# Minibinder variants against archaeal ribosomal protein S5

The target is the archaeal 30S ribosomal protein S5: MPRPRSRPRENHRRREERVTPPIRETWKPKTELGKKVFSGEVKEIHLLLDQGQKIMEQEIVDILIPTIESELLQIGQAKGKFGGGKRRVFRQTQKKTKEGNKPRFATLAVVGNKQGVVGIGYGKSRETVPAREKALRNAKCGVFKIRRGCGSWECGCGQPHSLPFAVEGKCGSAIVKLIPAPKGTGLRVDKEIAKILDLAGISDVWSQTYGQTKTKFNLLKATEKALQSLMETKLQDTHYERLSVVEHAIKKEE

The starting minibinder is: DENLRYARMLFRRFMRLFRIEEYEEIIEDIRRAMRESDDKRYIMTLEKMLIQVEFVLMNKRNQ

Computed backbone of the complex, before any changes:
Amino acid sequence: MPRPRSRPRENHRRREERVTPPIRETWKPKTELGKKVFSGEVKEIHLLLDQGQKIMEQEIVDILIPTIESELLQIGQAKGKFGGGKRRVFRQTQKKTKEGNKPRFATLAVVGNKQGVVGIGYGKSRETVPAREKALRNAKCGVFKIRRGCGSWECGCGQPHSLPFAVEGKCGSAIVKLIPAPKGTGLRVDKEIAKILDLAGISDVWSQTYGQTKTKFNLLKATEKALQSLMETKLQDTHYERLSVVEHAIKKEE
Amino acid sequence: DENLRYARMLFRRFMRLFRIEEYEEIIEDIRRAMRESDDKRYIMTLEKMLIQVEFVLMNKRNQ
Repeated sequence: MPRPRSRPRENHRRREERVTPPIRETWKPKTELGKKVFSGEVKEIHLLLDQGQKIMEQEIVDILIPTIESELLQIGQAKGKFGGGKRRVFRQTQKKTKEGNKPRFATLAVVGNKQGVVGIGYGKSRETVPAREKALRNAKCGVFKIRRGCGSWECGCGQPHSLPFAVEGKCGSAIVKLIPAPKGTGLRVDKEIAKILDLAGISDVWSQTYGQTKTKFNLLKATEKALQSLMETKLQDTHYERLSVVEHAIKKEE
Repeated sequence: DENLRYARMLFRRFMRLFRIEEYEEIIEDIRRAMRESDDKRYIMTLEKMLIQVEFVLMNKRNQ
């Protein structure tokens, strides 16, 4: 049976050896966008996201957001004698084949820059390592930007620590509402939703969930849809100041 | 503070709503509170809440 990505003998944090090879030495771009990013013609991801260009190669994101962080979401089965154990990041199922039942591993990854770019991706494979790699690739290819702001009626700090306005998302019977909260509130949300919001650069949000929320996949996809709607809403010029709206995905410091 | 308590009551109500009609009703209640007050800070607070509710309603109507 394949094991989780963590090494069984060493519980120390990952050594630097898991760093990927230099992208320019191993990547041969296949798309026009990939070629432009490889050559340095395209340098900023927020313009690509504003234009709605399809990202087909994860290396585009690795070059344009070198600080991108990732995390696997705990969508797997709980383990423990009384069912109180921590959920795993891989969901194991069976696939019927001509040779009998074969295991399948599925996982959900989130990536983000903590400054308004986030992506969520699903990966499934016969083995955990390829499933993780597919999930991360799909998350990077599916990144989108969000609006951040200060939308809480109780907050006037003017900093983009939260959402500029409340949003809602649905997947299956799961419904998620994300509501701006005052500075200092923290992420009062499901633990896996918090991972998504943290990587998106949101610090203060209340959430409410409805419907079948035991299915973590649907809950998290509903959250993705809610976050996507942040850029889809038409805003008036007065809203940008009043709600402290920030739409820039990446700012280069120094 | 009576104004602050009312604003919090409106916000708690907003957090529990689902239907378009319910959002339309709370919008009118917020607008009425704004019209009936001469406290400028309170009116500005309610305006920010009104913006939140109006965005949710607009998004539901576009589904």

All structures and changes in binding described here come from computation, not experiment.

Variant 1. Leu4Lys changes a leucine in the binder's first helix that rests against the target's Trp153. Predicted affinity is about the same as for the starting design, which is our reference until a variant improves on it. The lysine only grazes Trp153, suggesting that this hydrophobic contact contributes little.

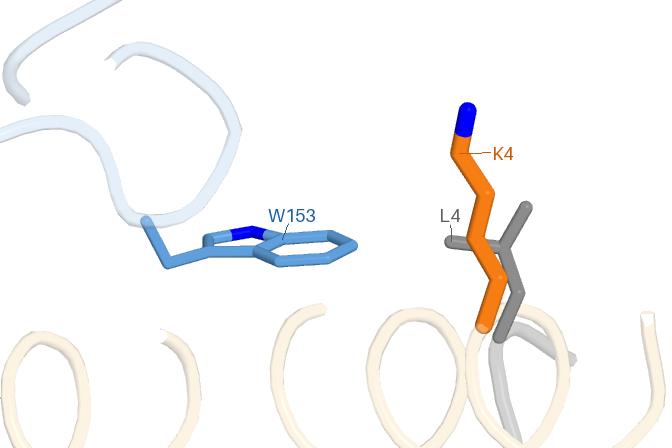
Leu4Lys beside the target's Trp153, with the old side chain in gray, the new one in orange and the target in blue. Here and below, any dashes link polar atoms that lie close in one sampled model; some don't hold up in repeat predictions, and the text doesn't count them.

Variant 2. Arg8Lys replaces a first-helix arginine that lies against the target's Trp153 and forms a salt bridge with its Glu154. The calculation has no clear preference, so the reference stays. Lysine keeps the packing but loses the salt bridge, which appears dispensable.

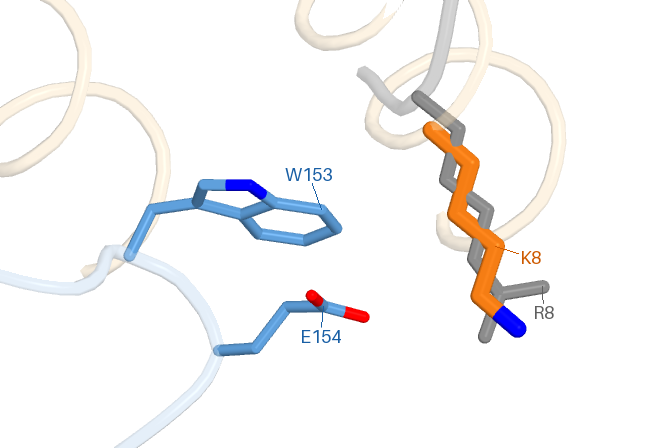
Arg8Lys with the target's Trp153 and Glu154.

Variant 3. Next comes Phe11Asp/Arg16Lys/Phe18Trp. In the first helix, Phe11 nestles among the target's Trp153, Ile179 and Trp206, while Arg16 brushes its Lys177 and Tyr210. Phe18, in the following loop, packs against that same pair. By the model, this variant is about as likely to bind as the reference, and it is not kept. Asp11 touches and hydrogen-bonds to Trp153, Lys16 has no lasting contact, and Trp18 leans on Tyr210. The new bond may offset lost packing, but the mutations cannot be judged separately.

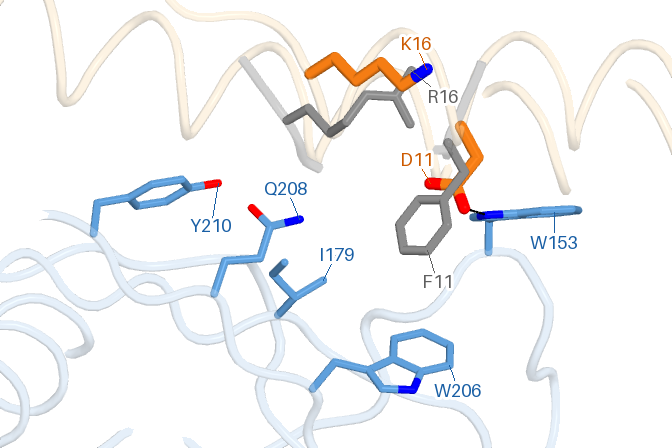
Phe11Asp and Arg16Lys near the target's Trp153, Ile179, Trp206 and Tyr210.

Variant 4. Ala7Leu enlarges a first-helix residue that touches the target's Trp153. Expected binding hardly moves, and alanine stays. Leucine also contacts Trp153, while the binder's Lys48 loses its packing there and Arg8 loses its salt bridge. The extra bulk seems to fit without net benefit.

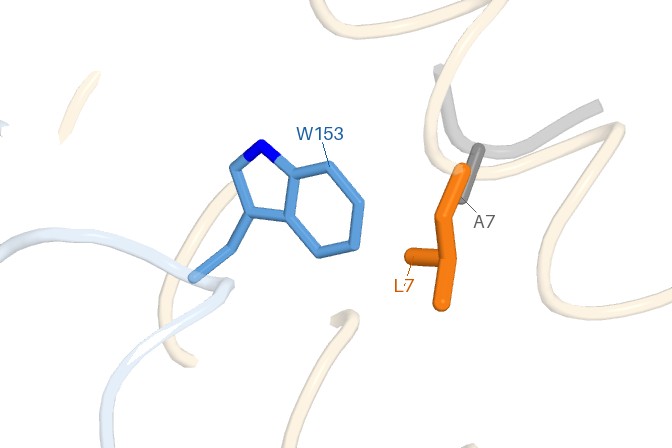
Ala7Leu beside the target's Trp153.

Variant 5. Leu4Asp puts a negative charge where leucine meets the target's Trp153. Predicted affinity is essentially unchanged, as is the reference. Aspartate makes no stable contact. Elsewhere, the binder's Phe14 gains contacts with the target's Ala166 and Lys177, and its Met15 reaches the target's Trp206. With either charge tolerated, position 4 looks peripheral.

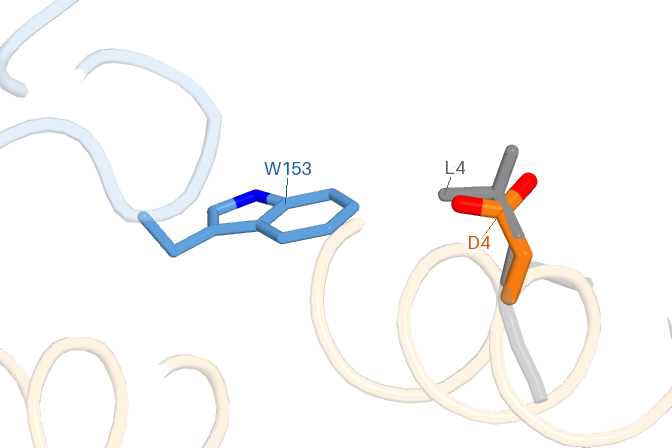
Leu4Asp beside the target's Trp153.

Variant 6. In Leu4Ala/Phe18Met/Gln52His, the original Leu4 touches the target's Trp153, and Phe18 its Lys177 and Tyr210. Gln52, in the third helix, hydrogen-bonds to the target backbone at Gly151, Pro164 and Ala166 and rests on Phe165. The calculation strongly disfavors this variant, and it is dropped. The model cannot place the binder reliably, so there are no new contacts to read. A rigid histidine ring may fit poorly so near the target backbone, but no mutation is isolated here.

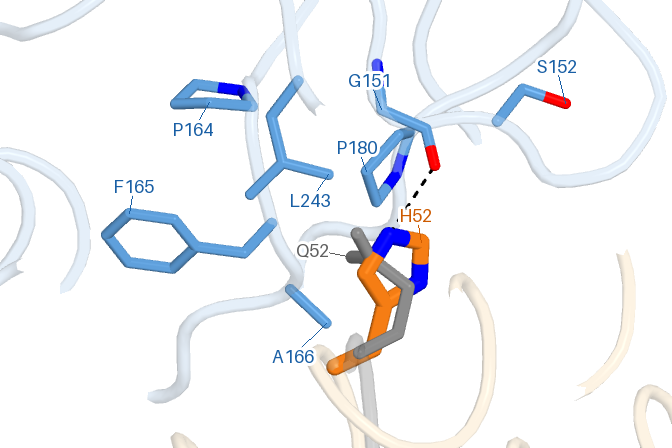
Gln52His among the target's Gly151, Pro164, Phe165 and Ala166.

Variant 7. Phe11Val/Met15Gln/Val56Ser alters three hydrophobic residues. Phe11 contacts the target's Trp153, Ile179 and Trp206. Met15, a turn along, lies against the target's Ile179 and Gln208 and makes a backbone hydrogen bond to Tyr210. Val56, in the third helix, touches the target's Ala166. The result is expected to be a weaker binder, so the reference holds. Val11 retains only Trp153, while Gln15 skims Gln208 and Ser56 skims Ala166. Lost nonpolar packing is the likely cause, perhaps mainly at 15 or 56, since variant 3 tolerates losing Phe11.

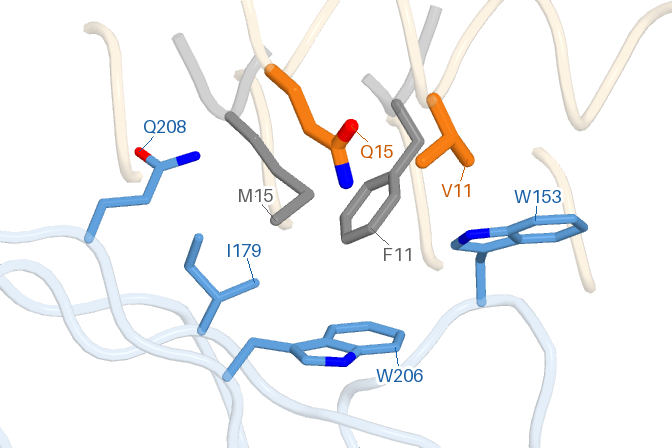
Met15Gln and Phe11Val with the target's Trp153, Ile179, Trp206 and Gln208.

Variant 8. Lys48Arg exchanges a third-helix lysine that hydrogen-bonds to a target loop's backbone at Cys150, Ser152 and Cys155, and touches the target's Gly151, Ser152, Trp153 and Leu243. The model rates the two about equally, and lysine remains. Arginine keeps those bonds and adds one to the backbone of the target's Arg242, but packs only against Trp153. Gain and loss may cancel.

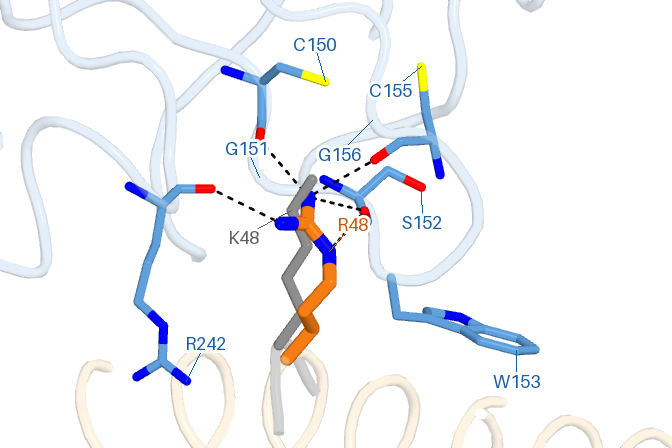
Lys48Arg with the target's Cys150, Ser152, Trp153, Cys155 and Arg242.

Variant 9. Consider Arg8Met/Arg16Tyr/Glu47Asp. Arg8 engages the target's Trp153 and Glu154, Arg16 lightly touches its Lys177 and Tyr210, and the third helix's Glu47 just reaches its Arg242. Predicted affinity stays level, and these mutations are left behind. Met8 lies against Trp153, Tyr16 meets the target's Gln208, and Asp47 forms a salt bridge with Arg242. The binder's Phe14 also gains contacts while its Gln52 loses some, so the interface seems to shift without improving.

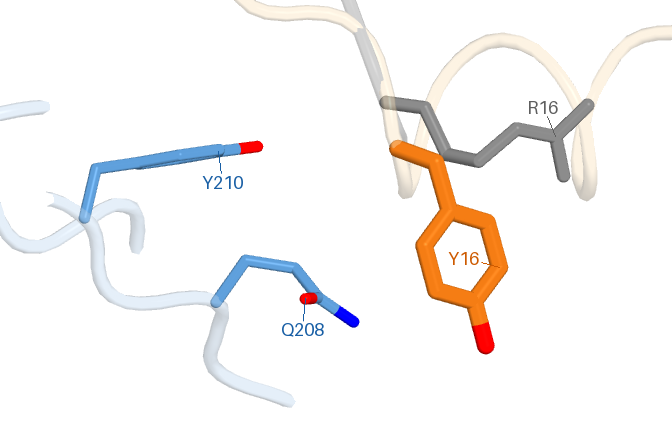
Arg16Tyr near the target's Gln208 and Tyr210.

Variant 10. Met49Tyr replaces a third-helix methionine lying against the target's Trp153. Predicted affinity decreases, so methionine stays. Tyrosine both touches and hydrogen-bonds to Trp153, and the binder's Phe14 gains contacts, but its Ala7 loses touch with Trp153. A stiff ring may suit this spot less than a flexible chain, though the contacts do not clearly explain the drop.

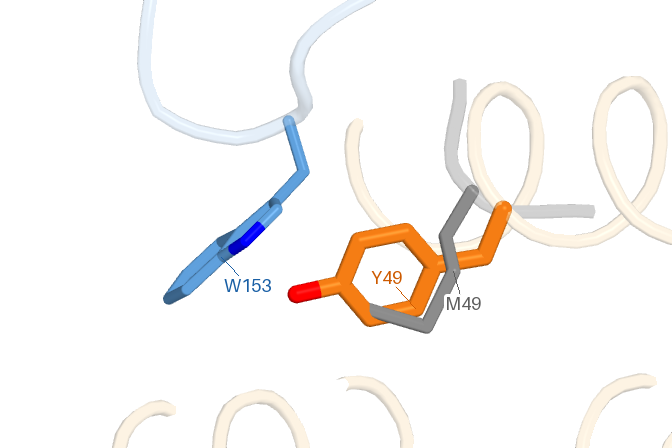
Met49Tyr beside the target's Trp153.

Variant 11. Leu17Ala trims a residue in the loop after the first helix, whose contact is a backbone hydrogen bond to the target's Lys177. This variant is expected to be a much stronger binder and becomes the reference. The Ala17 backbone now bonds to the target's Tyr210 as well. The binder's Phe14 gains a backbone bond to Lys177 and packing against the target's Ala166, and Met15 reaches the target's Trp206. A smaller side chain plausibly lets the loop settle against the target's strands. The Phe14 and Met15 gains also appear in variant 5, so they are unlikely to be the whole explanation.

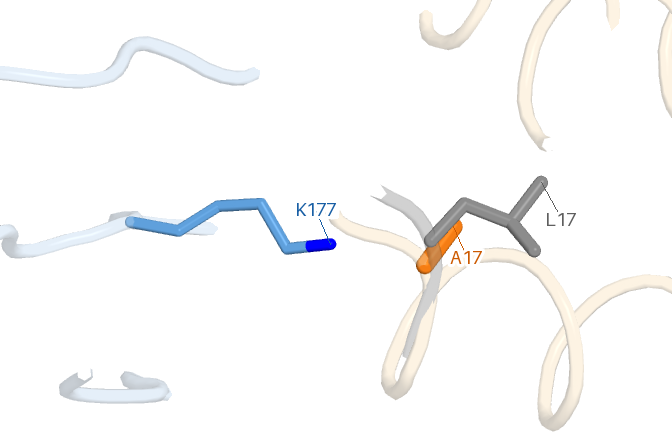
Leu17Ala beside the target's Lys177.

Variant 12. Thr45Arg/Phe55Ser/Asn59His lies along the third helix. Thr45 touches the target's Trp153, Phe55 covers its Phe165, Thr233, Leu235 and His239, and Asn59 hydrogen-bonds to Thr233. The calculation favors the combination, which joins Ala17 in the reference. Arg45 still contacts Trp153. Ser55 keeps Phe165 and bonds to the target backbone at Ala166, while His59 rests against the target's Val167 and Ser229 and hydrogen-bonds to the latter. These contacts may outweigh the lost aromatic packing, but the credit belongs to the set.

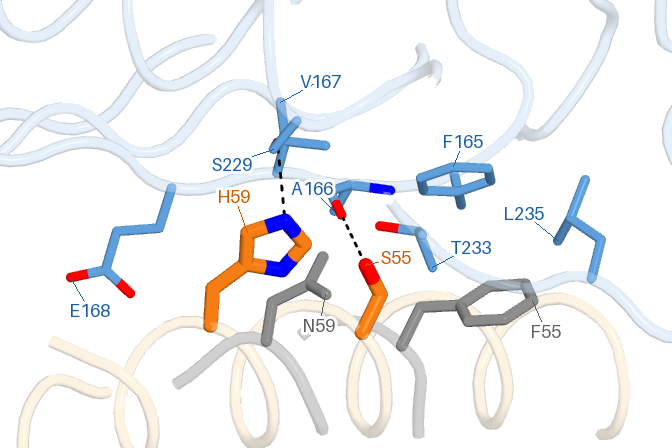
Phe55Ser and Asn59His with the target's Phe165, Ala166, Val167, Ser229 and Thr233.

Variant 13. Now take Phe14Leu/Met15Ile/His59Pro. Phe14 packs against the target's Ala166 and Ile179, and Met15 against its Ile179, Trp206 and Gln208. Both make backbone bonds to the target's Lys177, Met15 also to Tyr210, while His59 engages its Val167 and Ser229. By the model, this variant is far less likely to bind, and it is discarded. Leu14 has no persistent contact, Ile15 keeps only Ile179, and Pro59 grazes the target's Thr233. The binder's Ala17 and Ser55 lose their bonds to Tyr210 and Ala166, respectively. Branched side chains may fit the strands poorly, and proline may distort the helix, but their shares are unknown.

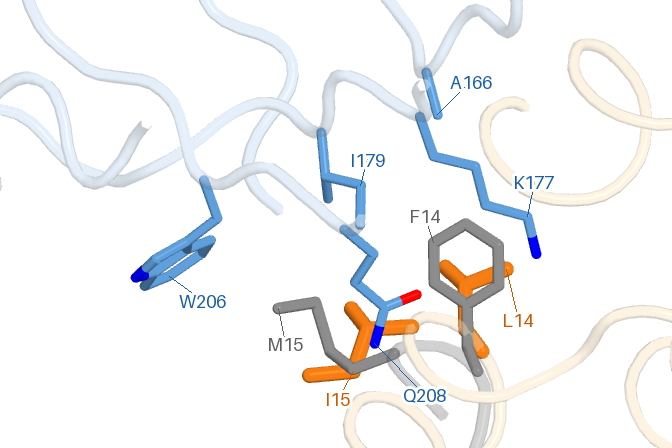
Met15Ile and Phe14Leu with the target's Ala166, Lys177, Ile179, Trp206 and Gln208.

Variant 14. Gln52Ser shortens a residue that now bonds to the target backbone at Gly151 and touches Ala166 and Pro180. Predicted affinity increases, making this the reference. Serine sits against Ala166 and hydrogen-bonds to its backbone, while the binder's Ile51 and Val56 gain packing against the target's Phe165 and Val167, respectively. A small polar residue probably lets the helix lie closer to this strand, consistent with the suspicion about histidine in variant 6.

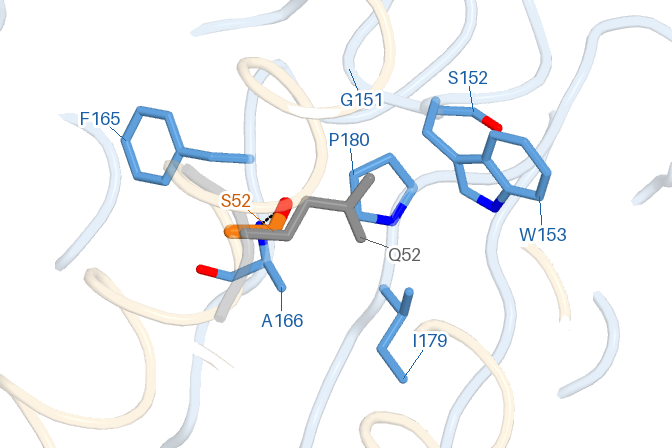
Gln52Ser among the target's Gly151, Phe165, Ala166 and Pro180.

Variant 15. Lys48Thr replaces the lysine that bonds to the target backbone at Cys150, Ser152 and Cys155 and touches Gly151 and Leu243. Expected binding is much the same, and the reference stands. Threonine gives up those bonds and rests against the target's Gly151 and Trp153. The bonds may bring little net gain, since a charged group must shed water to make them.

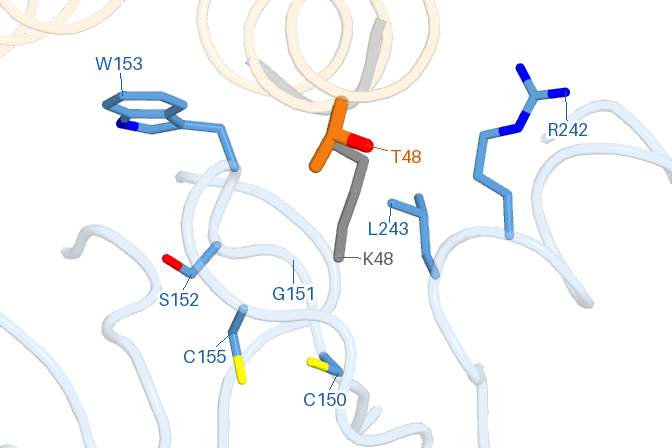
Lys48Thr with the target's Cys150, Gly151, Ser152, Trp153 and Cys155.

The best design overall is variant 14, carrying Leu17Ala/Thr45Arg/Gln52Ser/Phe55Ser/Asn59His, and the calculation favors it over the start by a wide margin. Its sequence is: DENLRYARMLFRRFMRAFRIEEYEEIIEDIRRAMRESDDKRYIMRLEKMLISVESVLMHKRNQ

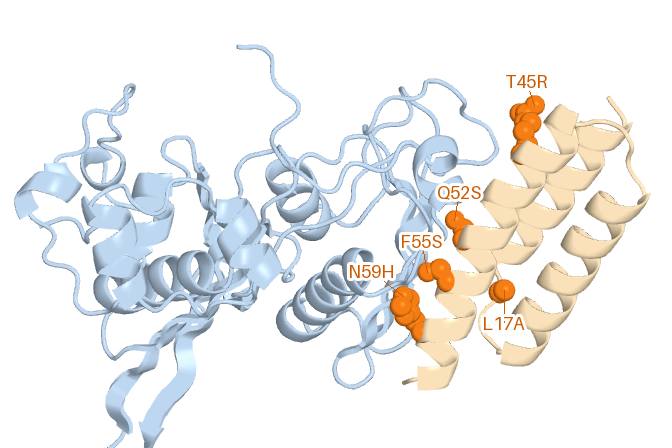
The final complex, with the target in pale blue, the binder in pale orange and side chains that differ from the start as orange spheres.

What does this target want from a binder? The predictions favor a close fit to its strands. On the binder, that means Phe14 and Met15 against the nonpolar surface around the target's Ile179, and a small alanine at 17, whose backbone bonds to the target's Lys177 and Tyr210. Along the third helix, they favor a small hydrogen-bonding serine at 52 and retain nonpolar Val56, both beside the target's Ala166. The binder's Arg45, Ser55 and His59 are supported only as a group. Beside the target's Trp153, flexible methionine is preferred to tyrosine at 49, while binder positions 4, 7, 8 and 48 tolerate the single mutations tried. The predictions argue against the combinations that make 15 and 56 polar, put histidine at 52, or replace Phe14 and Met15 while adding proline at 59.